The binder covers a mostly helical patch on a zinc finger CGNR domain-containing protein from Actinomycetes. This surface runs from lysine and arginine side chains, past a proline, a serine and an asparagine, to a valine and neighboring tyrosines. Every structure here is computed, and every outcome comes from comparing modelled interfaces rather than from measurement.

The target sequence is: MSDLALRLAATIRHDGHGGVADDLDTENGFRQWLRDNTRGAEGDRAQVIELRRAVRSLFAYAVKPGEPSKADSDRLLDPRDALAHVNAAAGAVLRAPRLDWPEDGEPVVRFESTGGDELLATLARAAIEFLASDARTKLRACPAPRCVRYFVKQHPRQEWCKPSCGNRARVTRYYKRRHESV

The starting design, a 70-residue minibinder, is: QSLPDRYDDKFARFFERAGLRSRYVAAVRAARGDDARYLEAIFDLQDYLEDRPELNARFDRLFQESLREL

A model of the two together, with the target as the first chain:
């Protein structure tokens, strides 16, 4: 649950060729992402993309004084606008508990939702819970060559979001040294 | 002097055992003999090992041994 916001942000990724790819760029990609990350929820792709921009803008604010992701540098929203966007999406759906008690079964709680876009509210609430948690203080933009991911440090010395990014940095440093020892 | 010359059999066998043989073959083909493109591709393949940390660590050791041989 807490990493759903990270997974939404991670739909912006490097494309393996020095550029940026967007998993949500097509309806098919969007539906696939929903199946993989939200148990097959439904929603509006354009509105999820707008929410993602707000979430990544808050991540960029949260990592200061560190640099934001390389994918964000010239497309960030003002933090106040991003916050307003996320809060509006989360608050658009009211959720009231209902007790269902079948005649021949055990009582269960069911949440009855009223209002707007259920998917958008779920994603926005995940971002709010993440940003209000201790995980926020460990959030970093990965500094590795070509990497555009945000990640949560699992220990204080972690520099890279994943081992492959460390290997990219080592290779880049290796070839730089060979060019400099002319 | 090429990193791929020293380790194409090793990485091919590693990714085959990891269930990524077809992706590895595609990566080698796409690199067309360019060392930098090949290395980028195999690090992209390494991302498929994120949920298998012991196997991921074995890849790191294999790669670092290969790098030292240069």
């Amino acid at each position: 649950m807490s990493d759903l916001a990270l997974r939404l942000a991670a739909t912006i990724r490097h494309d393996g060729h020095g550029g940026v790819a967007d998993d949500l760029d097509t309806e098919n990609g969007f539906r696939q992402w929903l199946r993989d990350n939200t148990r097959g929820a439904e929603g509006d792709r354009a509105q999820v993309i707008e929410l993602r921009r707000a979430v990544r803008s808050l991540f960029a604010y949260a990592v200061k004084p560190g640099e934001p992701s390389k994918a964000d540098s010239d497309r960030l929203l003002d933090p106040r606008d991003a916050l307003a966007h996320v809060n509006a999406a989360a608050g658009a759906v009211l959720r009231a508990p209902r007790l269902d008690w079948p005649e021949d079964g055990e009582p269960v709680v069911r949440f009855e939702s009223t209002g707007g876009d259920e998917l958008l509210a779920t994603l926005a609430r995940a971002a709010i819970e993440f940003l209000a948690s201790d995980a926020r203080t460990k959030l970093r933009a990965c500094p590795a060559p070509r990497c555009v991911r945000y990640f949560v440090k699992q220990h204080p010395r972690q520099e890279w979001c994943k081992p492959s990014c460390g290997n990219r940095a080592r290779v880049t440093r290796y070839y730089k040294r060979r060019h400099e020892s002319v | 002097q090429s990193l791929p010359d020293r380790y194409d059999d090793k990485f091919a066998r590693f990714f085959e055992r990891a269930g990524l043989r077809s992706r590895y073959v595609a990566a080698v083909r796409a690199a067309r003999g360019d060392d930098a493109r090949y290395l980028e591709a195999i690090f992209d393949l390494q991302d498929y090992l994120e949920d298998r940390p012991e196997l991921n660590a074995r890849f790191d050791r294999l790669f670092q041994e290969s790098l030292r041989e240069l």

The binder meets this surface mainly through helices 3 and 4. All mutations are in the binder, and residues numbered above 70 always belong to the target. Each candidate is built on, and compared with, the best design so far, called the reference.

The first candidate is p.Gln1His/p.Glu50Met. Gln1, in a loop, makes no lasting target contact, while Glu50 in helix 3 grazes Lys162. The predicted effect on binding is unfavorable. No reliable bound arrangement emerges, so new contacts cannot be read, though removing an acid near a lysine may contribute.

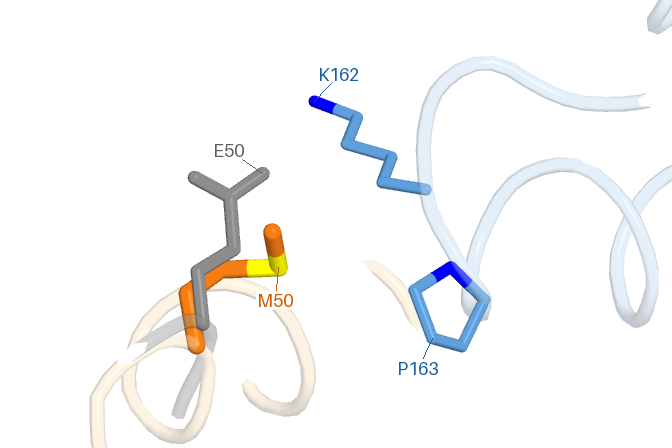
The p.Glu50Met site with target Lys162 and Pro163, showing the old side chain in gray, the new one in orange and target residues in blue. These views use one predicted model apiece and draw its polar contacts as dashes; the discussion ignores those that don't recur across predictions.

In p.Ser22Ala/p.Phe43Val, Ser22 of helix 2 has no steady contact, whereas Phe43 of helix 3 rests against Asn167, Arg168 and Val171. Incorporating the pair is predicted to boost affinity greatly, and it becomes the reference. Ala22 stays off the interface, while Val43 touches Ser164, Asn167 and Arg168. Ala36 now reaches Tyr175 and Glu50 forms a salt bridge with Lys162, although Glu40 loses its bridges to Arg146 and Arg168, and Asp47 its packing against Lys162. The smaller side chain may let helix 3 settle better.

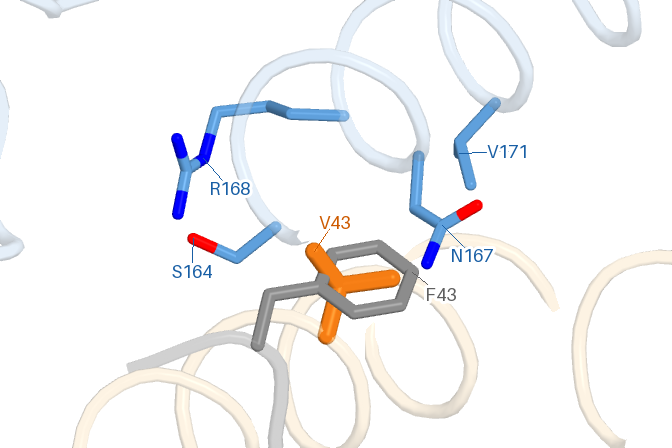
The p.Phe43Val site with target Ser164, Asn167, Arg168 and Val171.

Next, p.Phe63Tyr/p.Leu67Met alters helix 4, where Phe63 contacts Asn167 and Val171, and Leu67 contacts Arg170 and Tyr174. In this variant, modelled recognition of the target is much poorer than in the reference. Tyr63 loses Val171, Met67 loses Tyr174, and Leu39 shifts from Tyr175 to Tyr174. Disturbed hydrophobic packing is a plausible cause, but this pair cannot show which mutation is responsible.

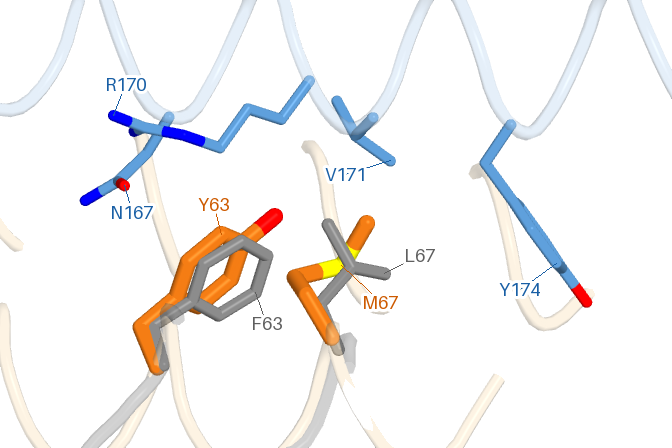
The p.Phe63Tyr/p.Leu67Met sites with target Asn167, Arg170, Val171 and Tyr174.

Also in helix 4, p.Phe59Ile/p.Leu67Ile replaces a phenylalanine that brushes Asn167 and the leucine lying against Arg170 and Tyr174. The pair appears detrimental to predicted binding. Ile59 has no steady contact, and Ile67 only skims Tyr174. Isoleucine branches close to the backbone and may lack the reach needed here.

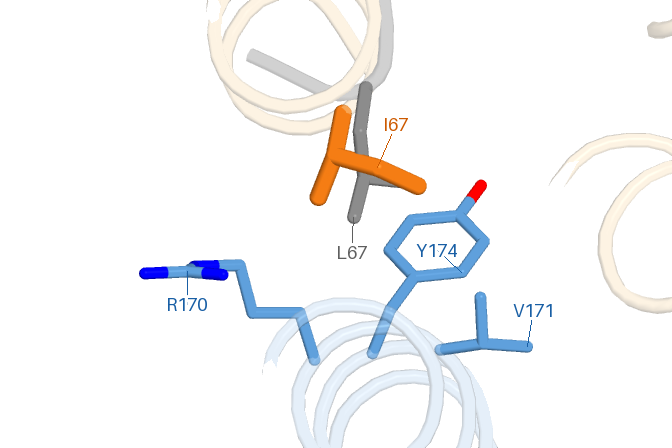
The p.Leu67Ile site with target Arg170, Val171 and Tyr174.

With p.Asp47Phe/p.Phe63Ser, helix 3 gives up an aspartate that pairs with Lys162 and hydrogen bonds to Ser164, and helix 4 gives up its ring against Asn167 and Val171. The computed effect on binding is strongly unfavorable, and the binder cannot be placed with confidence. Phenylalanine cannot supply those polar bonds, nor serine that packing, so either could be at fault.

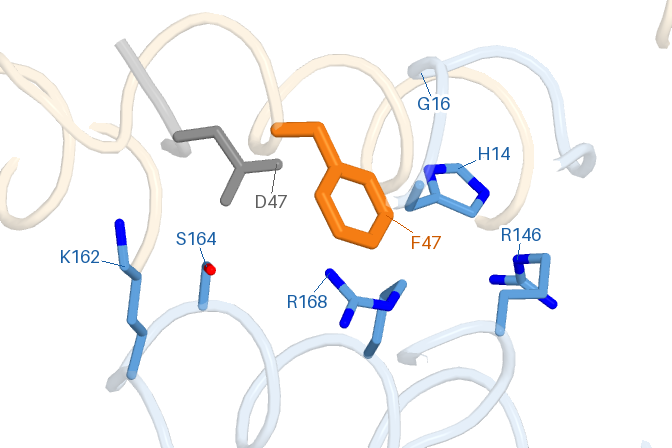
The p.Asp47Phe site with target His14, Gly16, Arg146, Lys162, Ser164 and Arg168.

The candidate p.Asp35His/p.Phe63Tyr combines a helix 3 position that grazes Tyr175 with the phenylalanine against Asn167 and Val171. Incorporating it is expected to reduce affinity. His35 makes no lasting contact, Val43 loses Ser164, and Tyr63 again keeps only Asn167. This repetition suggests that the added hydroxyl fits poorly beside the nonpolar Val171.

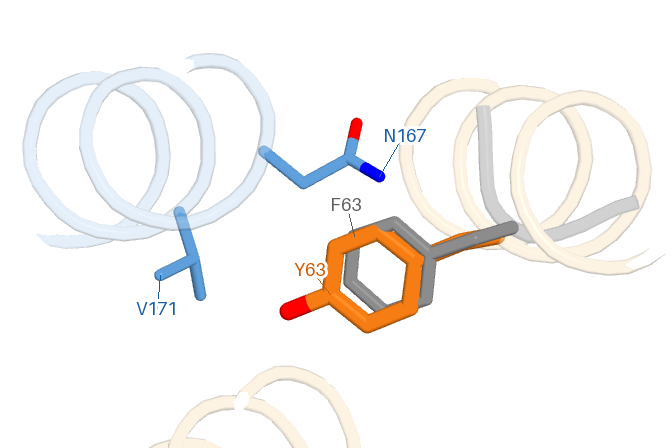
The p.Phe63Tyr site with target Asn167 and Val171.

In p.Asp44Gln/p.Asp60Thr, Asp44 of helix 3 starts with salt bridges to Arg146 and Arg168, and Asp60 of helix 4 with a hydrogen bond to Asn167. Predicted recognition is about equal to that of the reference, which is kept. Gln44 lies against target Gly16, and Thr60 lightly touches Pro163 and Asn167. Glu40 regains its bridge to Arg146, perhaps offsetting the lost bonds.

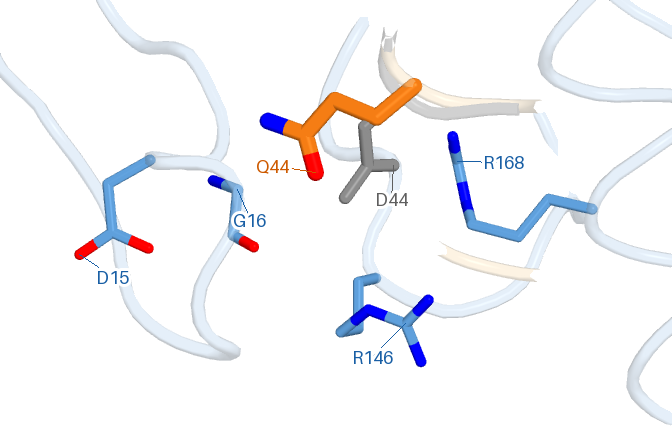
The p.Asp44Gln site with target Asp15, Gly16, Arg146 and Arg168.

The pair p.Asp35Ile/p.Asp60Gly replaces the aspartates that graze Tyr175 and hydrogen bond to Asn167, respectively. It appears highly detrimental to modelled binding. Ile35 has no steady contact and Gly60 hardly meets Asn167, while Leu39 gains Tyr174 and Glu40 bridges to Arg146. Since the threonine variant tolerated losing the same hydrogen bond, a likelier cause is glycine loosening helix 4, or the change at position 35.

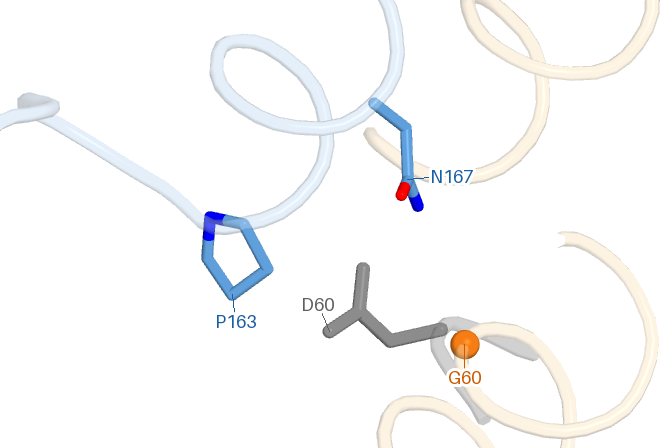
The p.Asp60Gly site with target Pro163 and Asn167.

In p.Ala36Arg/p.Asn56Ala, Ala36 of helix 3 sits against Tyr175, and Asn56 of helix 4 brushes Pro163. The predicted effect on binding is essentially null, so the reference stands. Arg36 keeps the packing and adds a backbone hydrogen bond with Tyr175, while Ala56 loses touch with the target. The changes may cancel, or both may matter little.

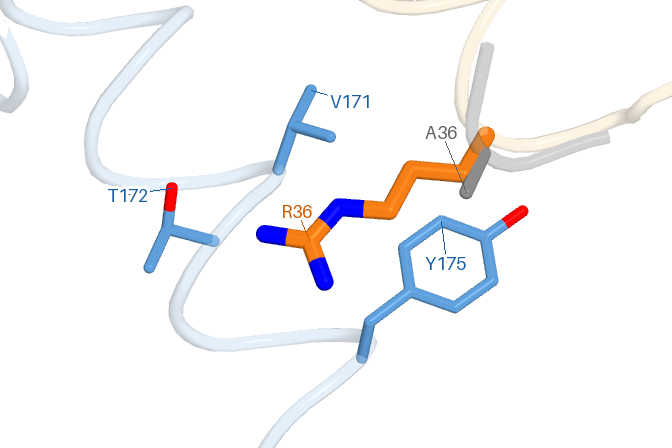
The p.Ala36Arg site with target Val171, Thr172 and Tyr175.

Next comes p.Leu39Met/p.Gln64Lys, where Leu39 of helix 3 covers Val171 and Tyr175, and Gln64 of helix 4 leans on Arg170. Incorporating these is not expected to alter affinity appreciably, and neither is kept. Met39 preserves the leucine's contacts, as suits another flexible hydrophobic side chain, and Asp35 gains packing against Tyr175. Lys64 puts positive charge near Arg170 without an evident net penalty.

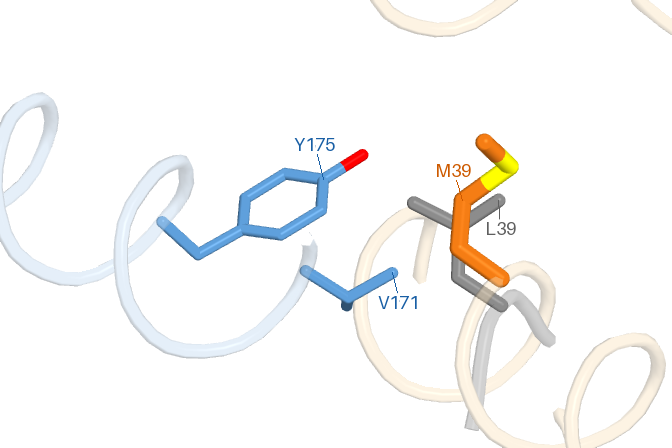
The p.Leu39Met site with target Val171 and Tyr175.

The candidate p.Leu3Ile/p.Val43Phe changes a helix 1 leucine that skims Tyr175 and the valine against Ser164, Asn167 and Arg168. Computed recognition is far poorer than in the reference. Ile3 behaves like the leucine, but Phe43 returns to its original contacts, and both the Ala36 contact with Tyr175 and the Glu50 bridge to Lys162 disappear. Regaining the Glu40 bridge to Arg146 and Asp47 packing on Lys162 does not compensate. This reversal points to position 43 as the likely source of the earlier gain.

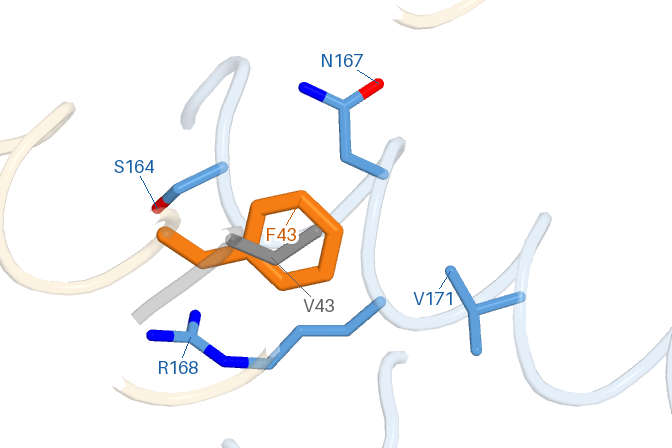
The p.Val43Phe site with target Ser164, Asn167, Arg168 and Val171.

In p.Ala36Arg/p.Leu67Met, the outgoing alanine touches Tyr175, and the leucine touches Arg170 and Tyr174. The combination appears beneficial to predicted binding and becomes the reference. Arg36 again adds its backbone hydrogen bond with Tyr175, while Met67, now alongside Phe63, lies against Val171 and Tyr174. Better coverage of this hydrophobic patch may explain the gain. Neither mutation gave an improvement with its earlier partner, so credit stays with the pair.

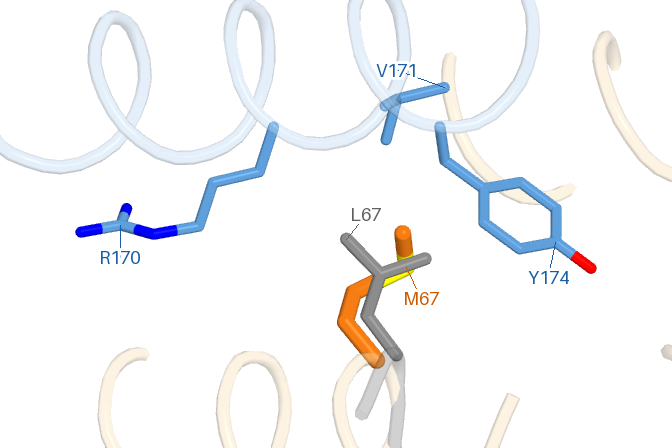
The p.Leu67Met site with target Arg170, Val171 and Tyr174.

Then p.Arg36Lys/p.Asp44Ser replaces the arginine engaging Tyr175 and the aspartate bridging Arg146 and Arg168. The modelled effect on binding is negligible, leaving the reference unchanged. Lys36 retains packing without the hydrogen bond, and Ser44 makes no steady contact. The Asp44 bridges again seem dispensable, perhaps because water competes for these charges.

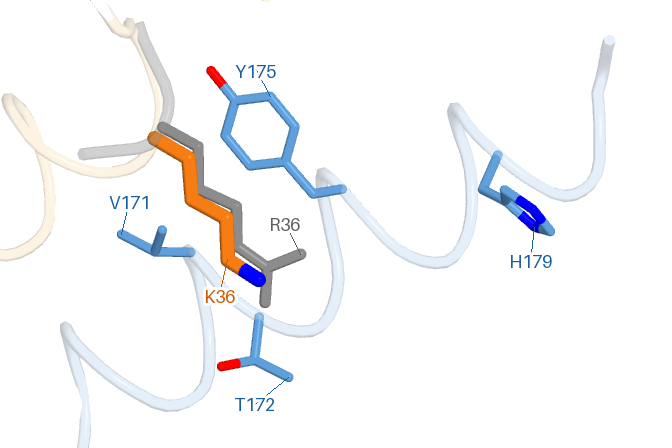
The p.Arg36Lys site with target Val171, Thr172, Tyr175 and His179.

In p.Leu39Tyr/p.Gln46Lys, both in helix 3, Leu39 covers Val171 and Tyr175, while Gln46 lies against Pro163 and Ser164 and hydrogen bonds to Asn167. Incorporating the pair is predicted to reduce affinity sharply. With no trustworthy complex to inspect, the cause is uncertain: tyrosine may be too bulky, or lysine a poor substitute for an amide on this basic surface.

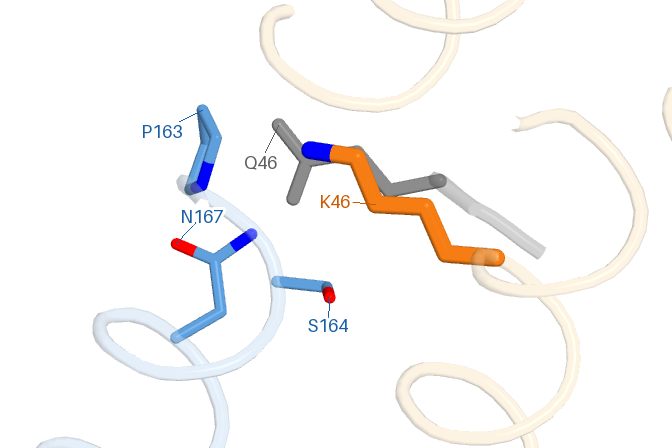
The p.Gln46Lys site with target Pro163, Ser164 and Asn167.

The candidate p.Arg36Lys/p.Phe63Leu changes the arginine at Tyr175 and the ring against Asn167 and Val171. Predicted recognition is poorer than in the reference. Lys36 again lacks the hydrogen bond, and Leu63 misses Val171. Glu50 loses Lys162 and Gln64 loses Arg170, though Met67 gains Arg170 and Leu70 adds a backbone hydrogen bond with Tyr174. Because Lys36 was tolerated before, the smaller side chain at position 63 is the likelier cause.

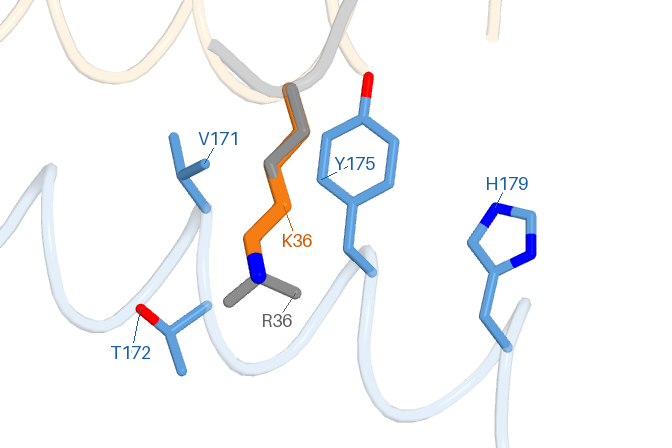
The p.Arg36Lys site with target Val171, Thr172, Tyr175 and His179.

The best design overall carries p.Ser22Ala/p.Ala36Arg/p.Phe43Val/p.Leu67Met. It has a confidently modelled interface and is predicted to bind far better than the starting design.

Its sequence is: QSLPDRYDDKFARFFERAGLRARYVAAVRAARGDDRRYLEAIVDLQDYLEDRPELNARFDRLFQESMREL

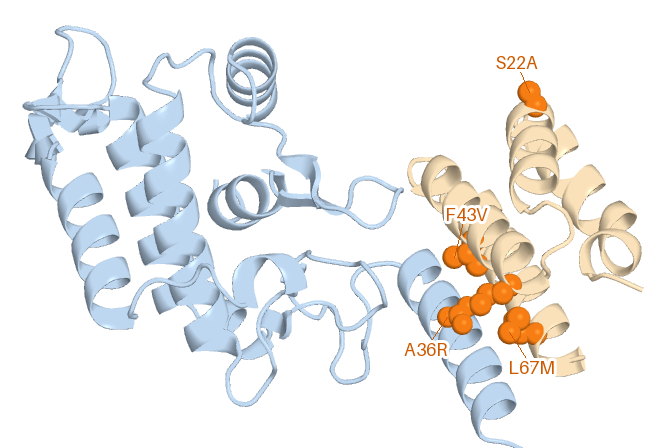
The final complex, with the target in pale blue, the binder in pale orange and side chains that differ from the start as orange spheres.

Against this target, the predictions favor a compact side chain such as valine at binder position 43, facing Ser164, Asn167 and Arg168. They favor hydrophobic cover over Val171, Tyr174 and Tyr175: leucine or methionine at 39, phenylalanine at 63, and methionine at 67 together with arginine at 36. On the polar side, they support keeping Gln46 for Asn167, Asp47 for Lys162 and Ser164, and Glu50 for Lys162, though each was changed only alongside another mutation. Position 44 seems permissive, and 60 accepts threonine. The predictions argue most consistently against phenylalanine at 43 and against replacing Phe63, and more tentatively against tyrosine at 39, glycine at 60 and isoleucine at 67.